# Variants of a minibinder against a Streptomyces ricin B lectin domain

The starting design was a helical minibinder of 94 residues that could not be placed reliably on its target, a ricin B lectin domain-containing protein from Streptomyces. All structures and binding outcomes below were computed, not measured.

Target sequence: MTQLMPEGIFVIGAHIGFQTVLTATPHTVDHGAPVIAAPMEQPYPGPAQQWRITRVPDSGLPGRYIIRPAYEEEGSAAVLTDNAQDDLLWVNNVPPVEWTINPGPMGFSILNQKDQYLTAEHIGAQVRLAKPEGRPNQAWTLRFIAPAS

Starting binder: SHLERLLELFPEKREPFEELFRRLLSMFENGFSEEEIEELIRFVRENPAFSEGMTDEELREFVDFYKEIGKEGLSPEEKEDAAWNLFFLIQFWQ

Structure prediction before any mutation:
Amino acid sequence: MTQLMPEGIFVIGAHIGFQTVLTATPHTVDHGAPVIAAPMEQPYPGPAQQWRITRVPDSGLPGRYIIRPAYEEEGSAAVLTDNAQDDLLWVNNVPPVEWTINPGPMGFSILNQKDQYLTAEHIGAQVRLAKPEGRPNQAWTLRFIAPAS
Amino acid sequence: SHLERLLELFPEKREPFEELFRRLLSMFENGFSEEEIEELIRFVRENPAFSEGMTDEELREFVDFYKEIGKEGLSPEEKEDAAWNLFFLIQFWQ
């Protein structure tokens, strides 16, 4: 019997990089707030490094998920989203992207509906959407830190 | 702790979850012997509280991967993080 991943608040780490995690930046530009891979704040992940992951009902296996910055209140329109023009990762007030989260030996892949994978190019760089490359920079770890509600 | 927060969703699994995490943390702290790896696989396979999605071969592959990472001389905090990541993968593999 397969156990579904729980909904909740998570830290999302770059492949085994326990010290680098998805981080929303405070500077909003035309496409929203860039999401980068940045060192985790100590001793606890900062507010911009915590993500609310909820499951799209009846989305099957492995399931589809909506990811929101945890610092936003429930009902906020802010979502983790891509941008087709630049293939970069943003937080923006747009219709939700439904992310697929697939487990694998190195961690989880996180991909949009166009089969583009979250890819951590370098520490401090904005996370990119890219085709699968079979490399560890497209594998993510999920640390559950709280229930969704 | 992260485990306590997760147990709010699965209070009936406290003992097996705590034991699994303890075993994983011990392997990062004390080393990965073949006997301990085999005992871990047996513990995971024989406990009905855990997910059935992962094969013994997948579990060994995961453990071997994290054993390689452990050779880099992890800090105590990094060991705890690694143990948590492996725990989460084992429990929620689909």

Each mutant was made from, and compared with, the current lead, meaning the best design up to that point.

## 1. F to I at position 88

This change put a branched aliphatic side chain in place of a ring in binder helix 5, where the uncertain starting pose left contacts undefined. Put simply, the mutant was predicted to stick less tightly. It also lacked a reliable pose, so no contact explained the loss, and the starting design was retained.

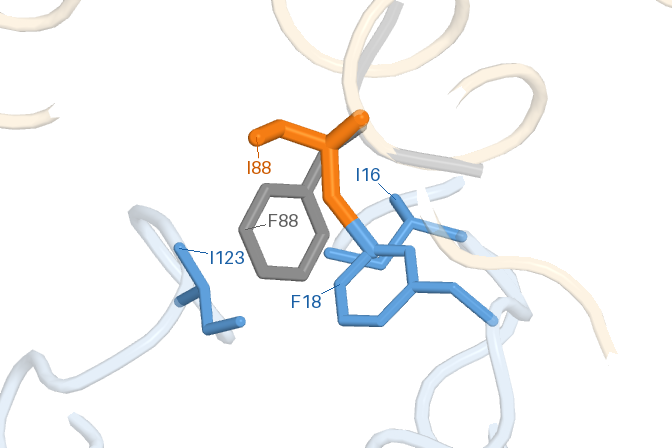
F to I at position 88, with the old binder laid onto the new pose, showing the old side chain in gray, the new in orange and target I16, F18 and I123 in blue. In every panel, a dashed line is a polar contact in that particular model; a bond that most other predictions lack is treated as absent in the text.

## 2. W to F at position 84 and N to D at position 85

Two neighbors in helix 5, neither with assignable contacts, changed together. The mutant won on predicted affinity by a wide margin and became the current lead. In a now well-defined pose, F84 lay against target strand residues R143 and F144, while D85 touched target T141 and formed a salt bridge with R143. Charge pairing and a smaller ring may both have helped, but their effects were not separated here.

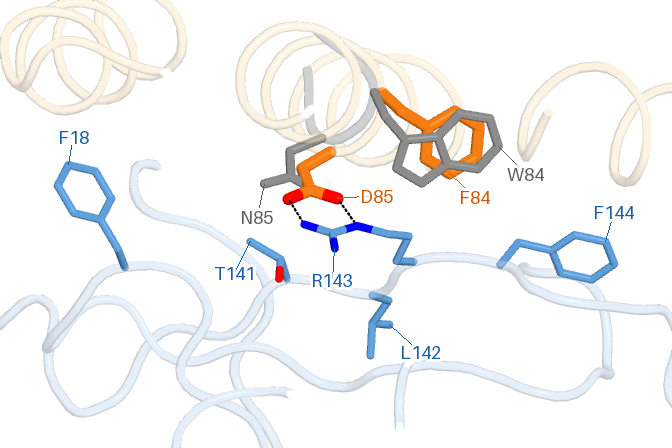
W to F at position 84 and N to D at position 85, with target F18, T141, L142, R143 and F144.

## 3. D to H at position 85

Binder D85, which met target T141 and paired with R143, became histidine. The change greatly weakened predicted binding, and aspartate stayed. No dependable pose remained, plausibly because a bulkier, mostly neutral ring could not replace a carboxylate beside arginine.

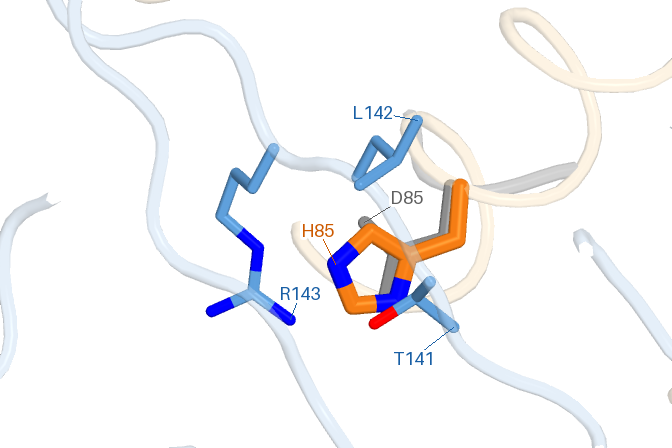
D to H at position 85, laid onto the earlier design's pose, with target T141, L142 and R143.

## 4. K to S at position 13

K13, in a binder loop, hydrogen-bonded to target Q3. The computed outcome of shortening it was a wash, and the current lead stood. Serine made no lasting target contact, suggesting that the lysine's hydrogen bond contributed little.

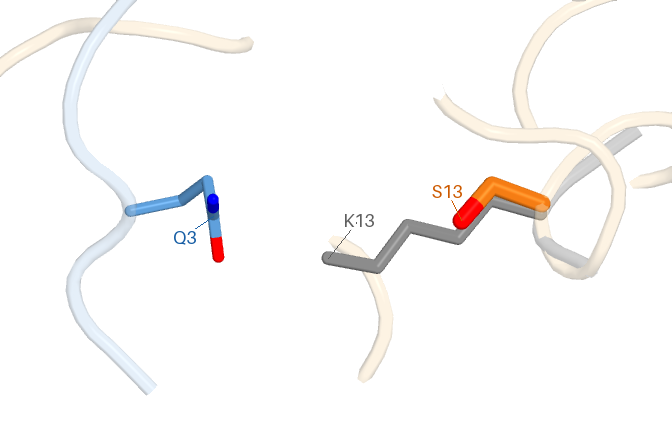
K to S at position 13, with target Q3.

## 5. F to Y at position 88

In the current lead, binder F88 nestled among target M5, P6, F10, F108 and L142. Adding a hydroxyl made the binder stick far less tightly in the prediction, and the change was dropped. Y88 kept most of these neighbors but lost P6, and binder F65 left target P136. This nonpolar pocket probably accommodated the longer, more polar side chain poorly.

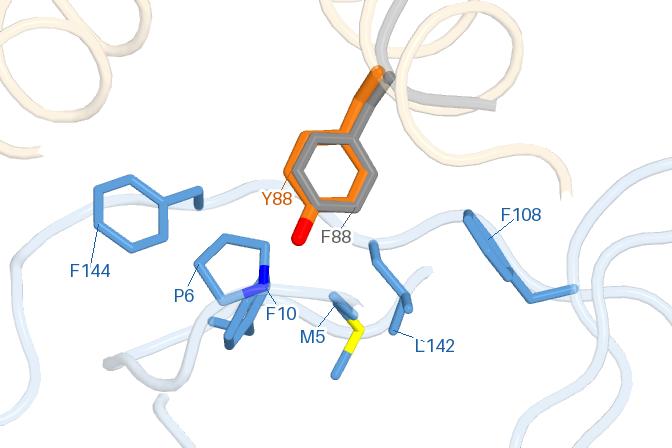
F to Y at position 88, with target M5, P6, F10, F108, L142 and F144.

## 6. Q to R at position 94

The binder's last residue, Q94, rested against target T2. Against the current lead, the arginine mutant roughly tied on predicted affinity and was not kept. R94 only grazed target T2, Q3, L61, P62 and P103, apparently finding no useful partner for its charge.

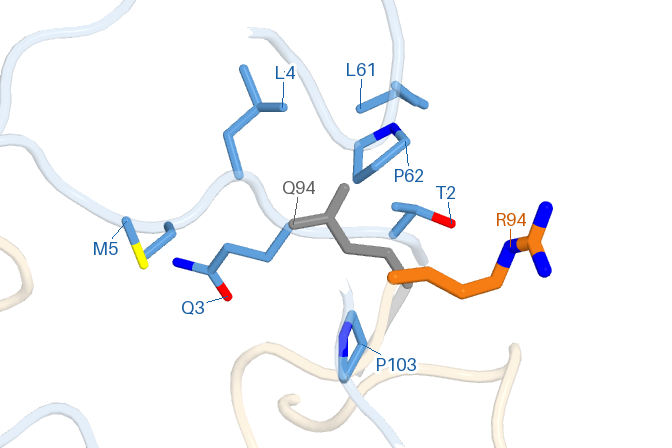
Q to R at position 94, with target T2, Q3, L61, P62 and P103.

## 7. R to V at position 5 and F to L at position 88

R5 in binder helix 1 lay against target F144 and A146, while F88 filled the pocket around target F108 and L142. Together, the changes sharply weakened modelled binding, and neither was carried forward. The mutant could not be placed reliably. Loss of the ring at 88 would fit the isoleucine result, but the change at position 5 may also have contributed.

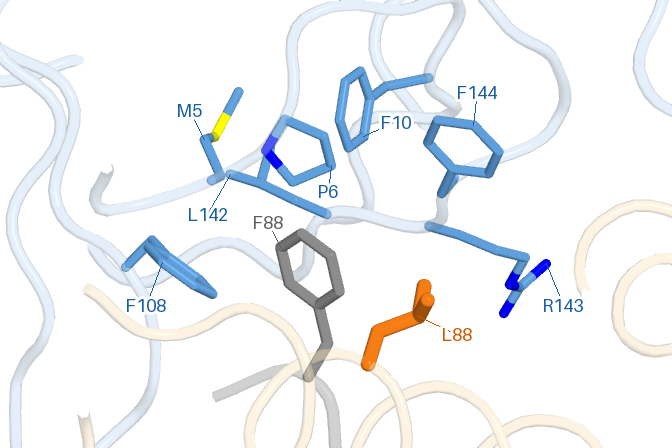
F to L at position 88, with target M5, P6, F10, F108, L142, R143 and F144.

## 8. Q to L at position 91

Q91 in helix 5 hydrogen-bonded to target Q3. The predicted outcome for leucine was a gain, and this mutant became the current lead. L91 bonded to Q3 through its backbone, so a polar side chain seemed unnecessary. Elsewhere, binder H2 traded its contacts with target R143 and F144 for I145, and binder R5 left F144. The gain may have reflected this resettling of helix 1, though the contacts gave no clear cause.

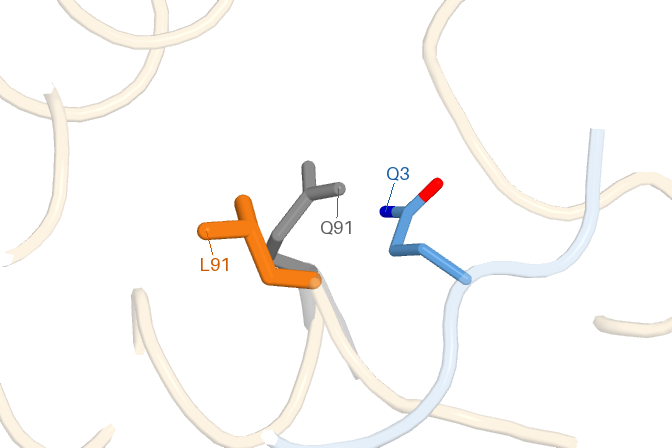
Q to L at position 91, with target Q3.

## 9. Y to M at position 66

Y66 in binder helix 4 only brushed target H15, M106, G107 and T141. Put simply, methionine was predicted to make the binder stick more tightly, and it was carried forward. M66 had no persistent target contact. Binder W93 gained target P105, while binder F62 and F65 lost G104 and P136, respectively. Any benefit was probably indirect, perhaps from removing a bulky ring that contributed little.

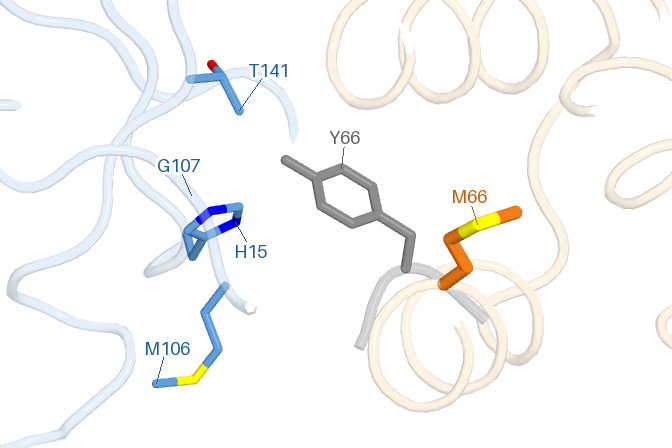
Y to M at position 66, with target H15, M106, G107 and T141.

## 10. A to S at position 49

Binder loop residue A49 made glancing contact with target M1 and Q3. The serine mutant about matched the current lead on computed affinity, and alanine stayed. S49 skimmed the same residues, as might be expected of a small side chain at the rim of the interface.

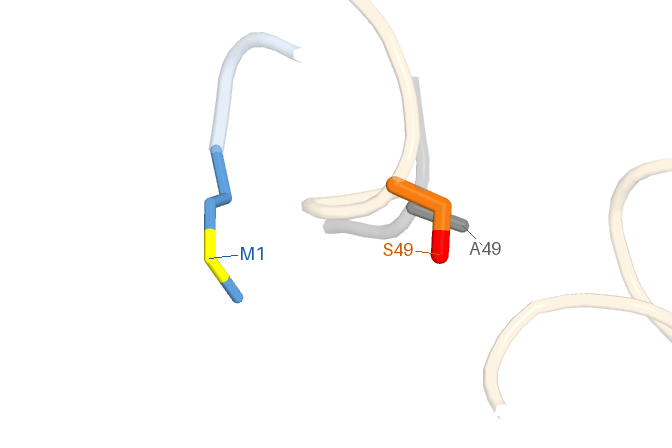
A to S at position 49, with target M1.

## 11. L to H at position 89

L89 in helix 5 sat against target P103, G107 and F108. The change left predicted binding essentially as it was and was not adopted. H89 kept those contacts and hydrogen-bonded to the backbone of target G104, while binder F62, F65 and I69 reached target M106, P136 and F18, respectively. The cost of partly burying a polar ring may have offset these additions.

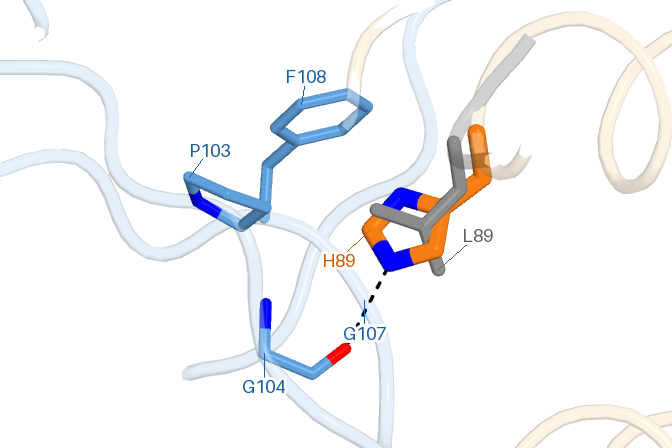
L to H at position 89, with target P103, G104, G107 and F108.

## 12. F to S at position 10

The binder's own F10, in a loop, leaned on target Q3. The predicted outcome for serine was a large loss, so phenylalanine remained. S10 held no steady contact, binder L91 lost its bond to Q3, and binder F88 parted from target F144. New contacts by binder H2, R5 and F65 did not compensate. The ring probably helped brace the binder against the target's N-terminal segment.

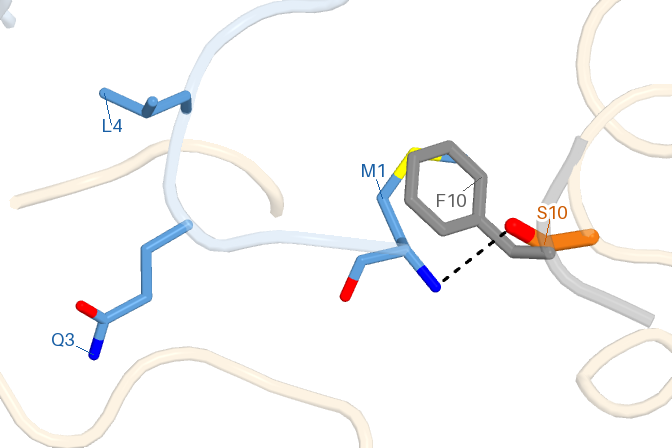
F to S at binder position 10, with target M1, Q3 and L4.

## 13. D to K at position 85

This change reversed the charge of binder D85, the neighbor of target T141 and salt-bridge partner of R143. The mutant was predicted to stick far less tightly and was set aside. As with histidine, no reliable pose emerged. Loss of the carboxylate was the likely shared cause, perhaps compounded here by repulsion from R143.

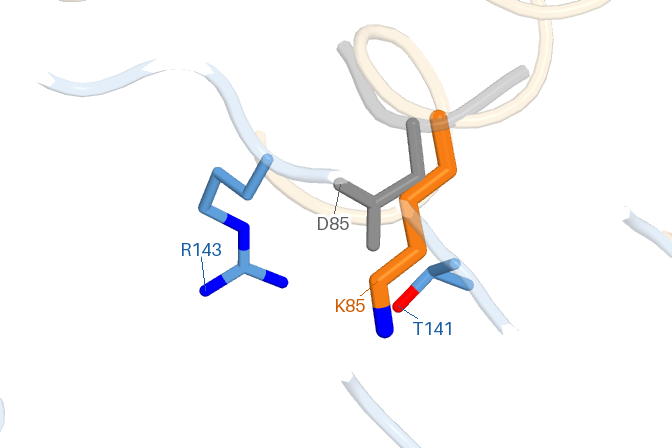
D to K at position 85, laid onto the earlier design's pose, with target T141 and R143.

## 14. L to I at position 9

L9 in helix 1 touched target P6 and F144. Against the current lead, the isoleucine mutant lost on predicted affinity, and leucine stayed. I9 kept both partners, but binder F88 lost F144 and binder H2 lost target I145, while H2 and R5 engaged F144. Branching nearer the backbone may have disturbed the surrounding fit.

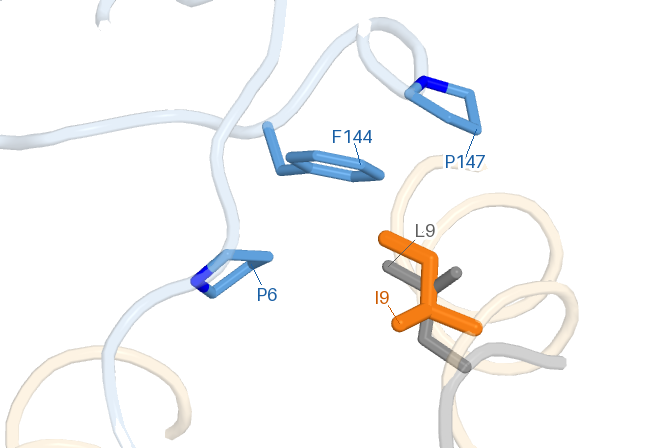
L to I at position 9, with target P6, F144 and P147.

## 15. D to S at position 85

Binder D85, still against target T141 and paired with R143, was replaced by a small neutral residue. The change weakened predicted binding and was not kept. S85 retained T141 but formed no salt bridge, and binder D81 gained target F18. The loss was milder than with histidine or lysine, suggesting that the site tolerated a small side chain but preferred a negative charge.

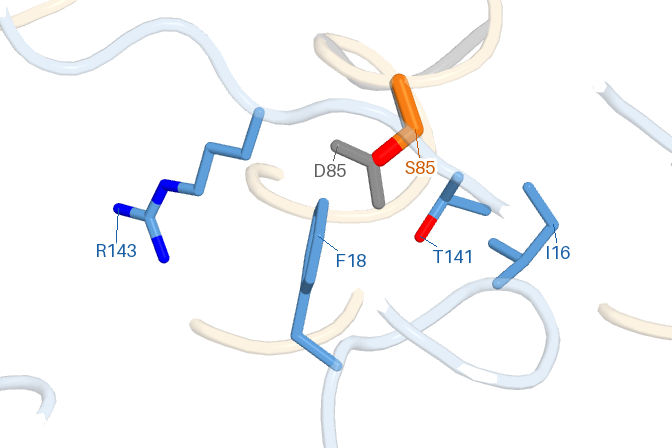
D to S at position 85, with target I16, F18, T141 and R143.

## 16. F to S at position 62

F62 in binder helix 4 scarcely reached target loop residue P105. The computed outcome for serine was a gain, making this mutant the current lead. S62 settled against P105 and hydrogen-bonded to its backbone, and binder F65 regained target P136. A small polar side chain probably let the helix fit this loop more closely.

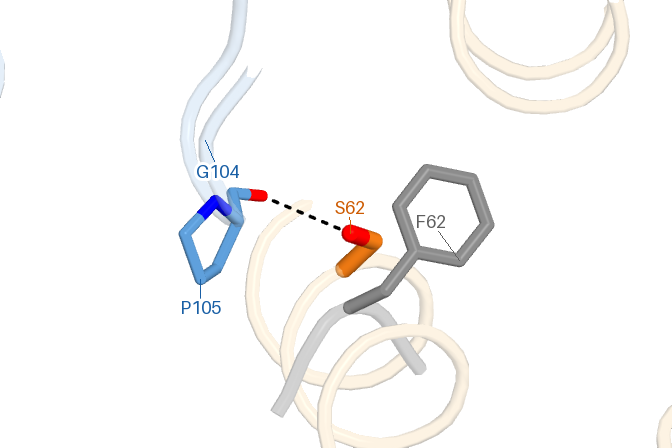
F to S at position 62, with target G104 and P105.

## The final design and what the target favored

The best design was mutant 16, predicted to bind far better than the start. It carried F to S at position 62, Y to M at 66, W to F at 84, N to D at 85 and Q to L at 91.

Final binder: SHLERLLELFPEKREPFEELFRRLLSMFENGFSEEEIEELIRFVRENPAFSEGMTDEELRESVDFMKEIGKEGLSPEEKEDAAFDLFFLILFWQ

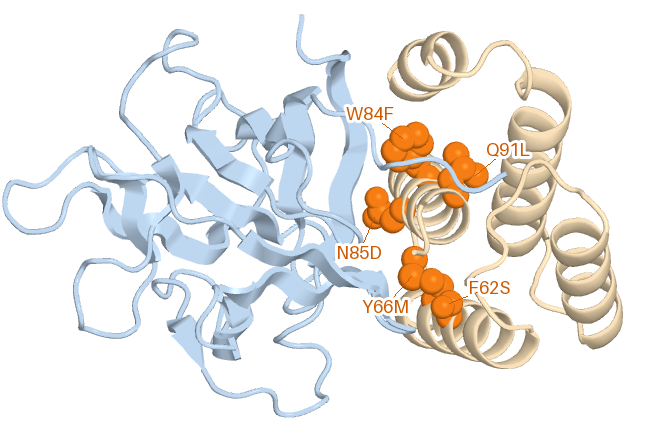
The final complex, with the target in pale blue, the binder in pale orange and side chains that differ from the start as orange spheres.

The predictions favored an interface built around binder helix 5. Position 88 did best with phenylalanine, seated among target M5, P6, F10, F108, L142 and F144, and position 85 with aspartate facing target R143. Binder D81 and F84 also engaged that arginine, although neither was tested alone. Around this core, the predictions preferred leucine at 9 against target P6 and F144, phenylalanine at 10 and leucine at 91 beside target Q3, a small hydrogen-bond donor at 62 against target P105, and methionine over tyrosine at 66.

They argued against neutral or positive residues at 85, a hydroxyl or an aliphatic replacement at 88, beta branching at 9 and a small polar residue at 10. Binder positions 13, 49, 89 and 94 tolerated the changes tried, and extra contacts alone did not ensure better predicted binding.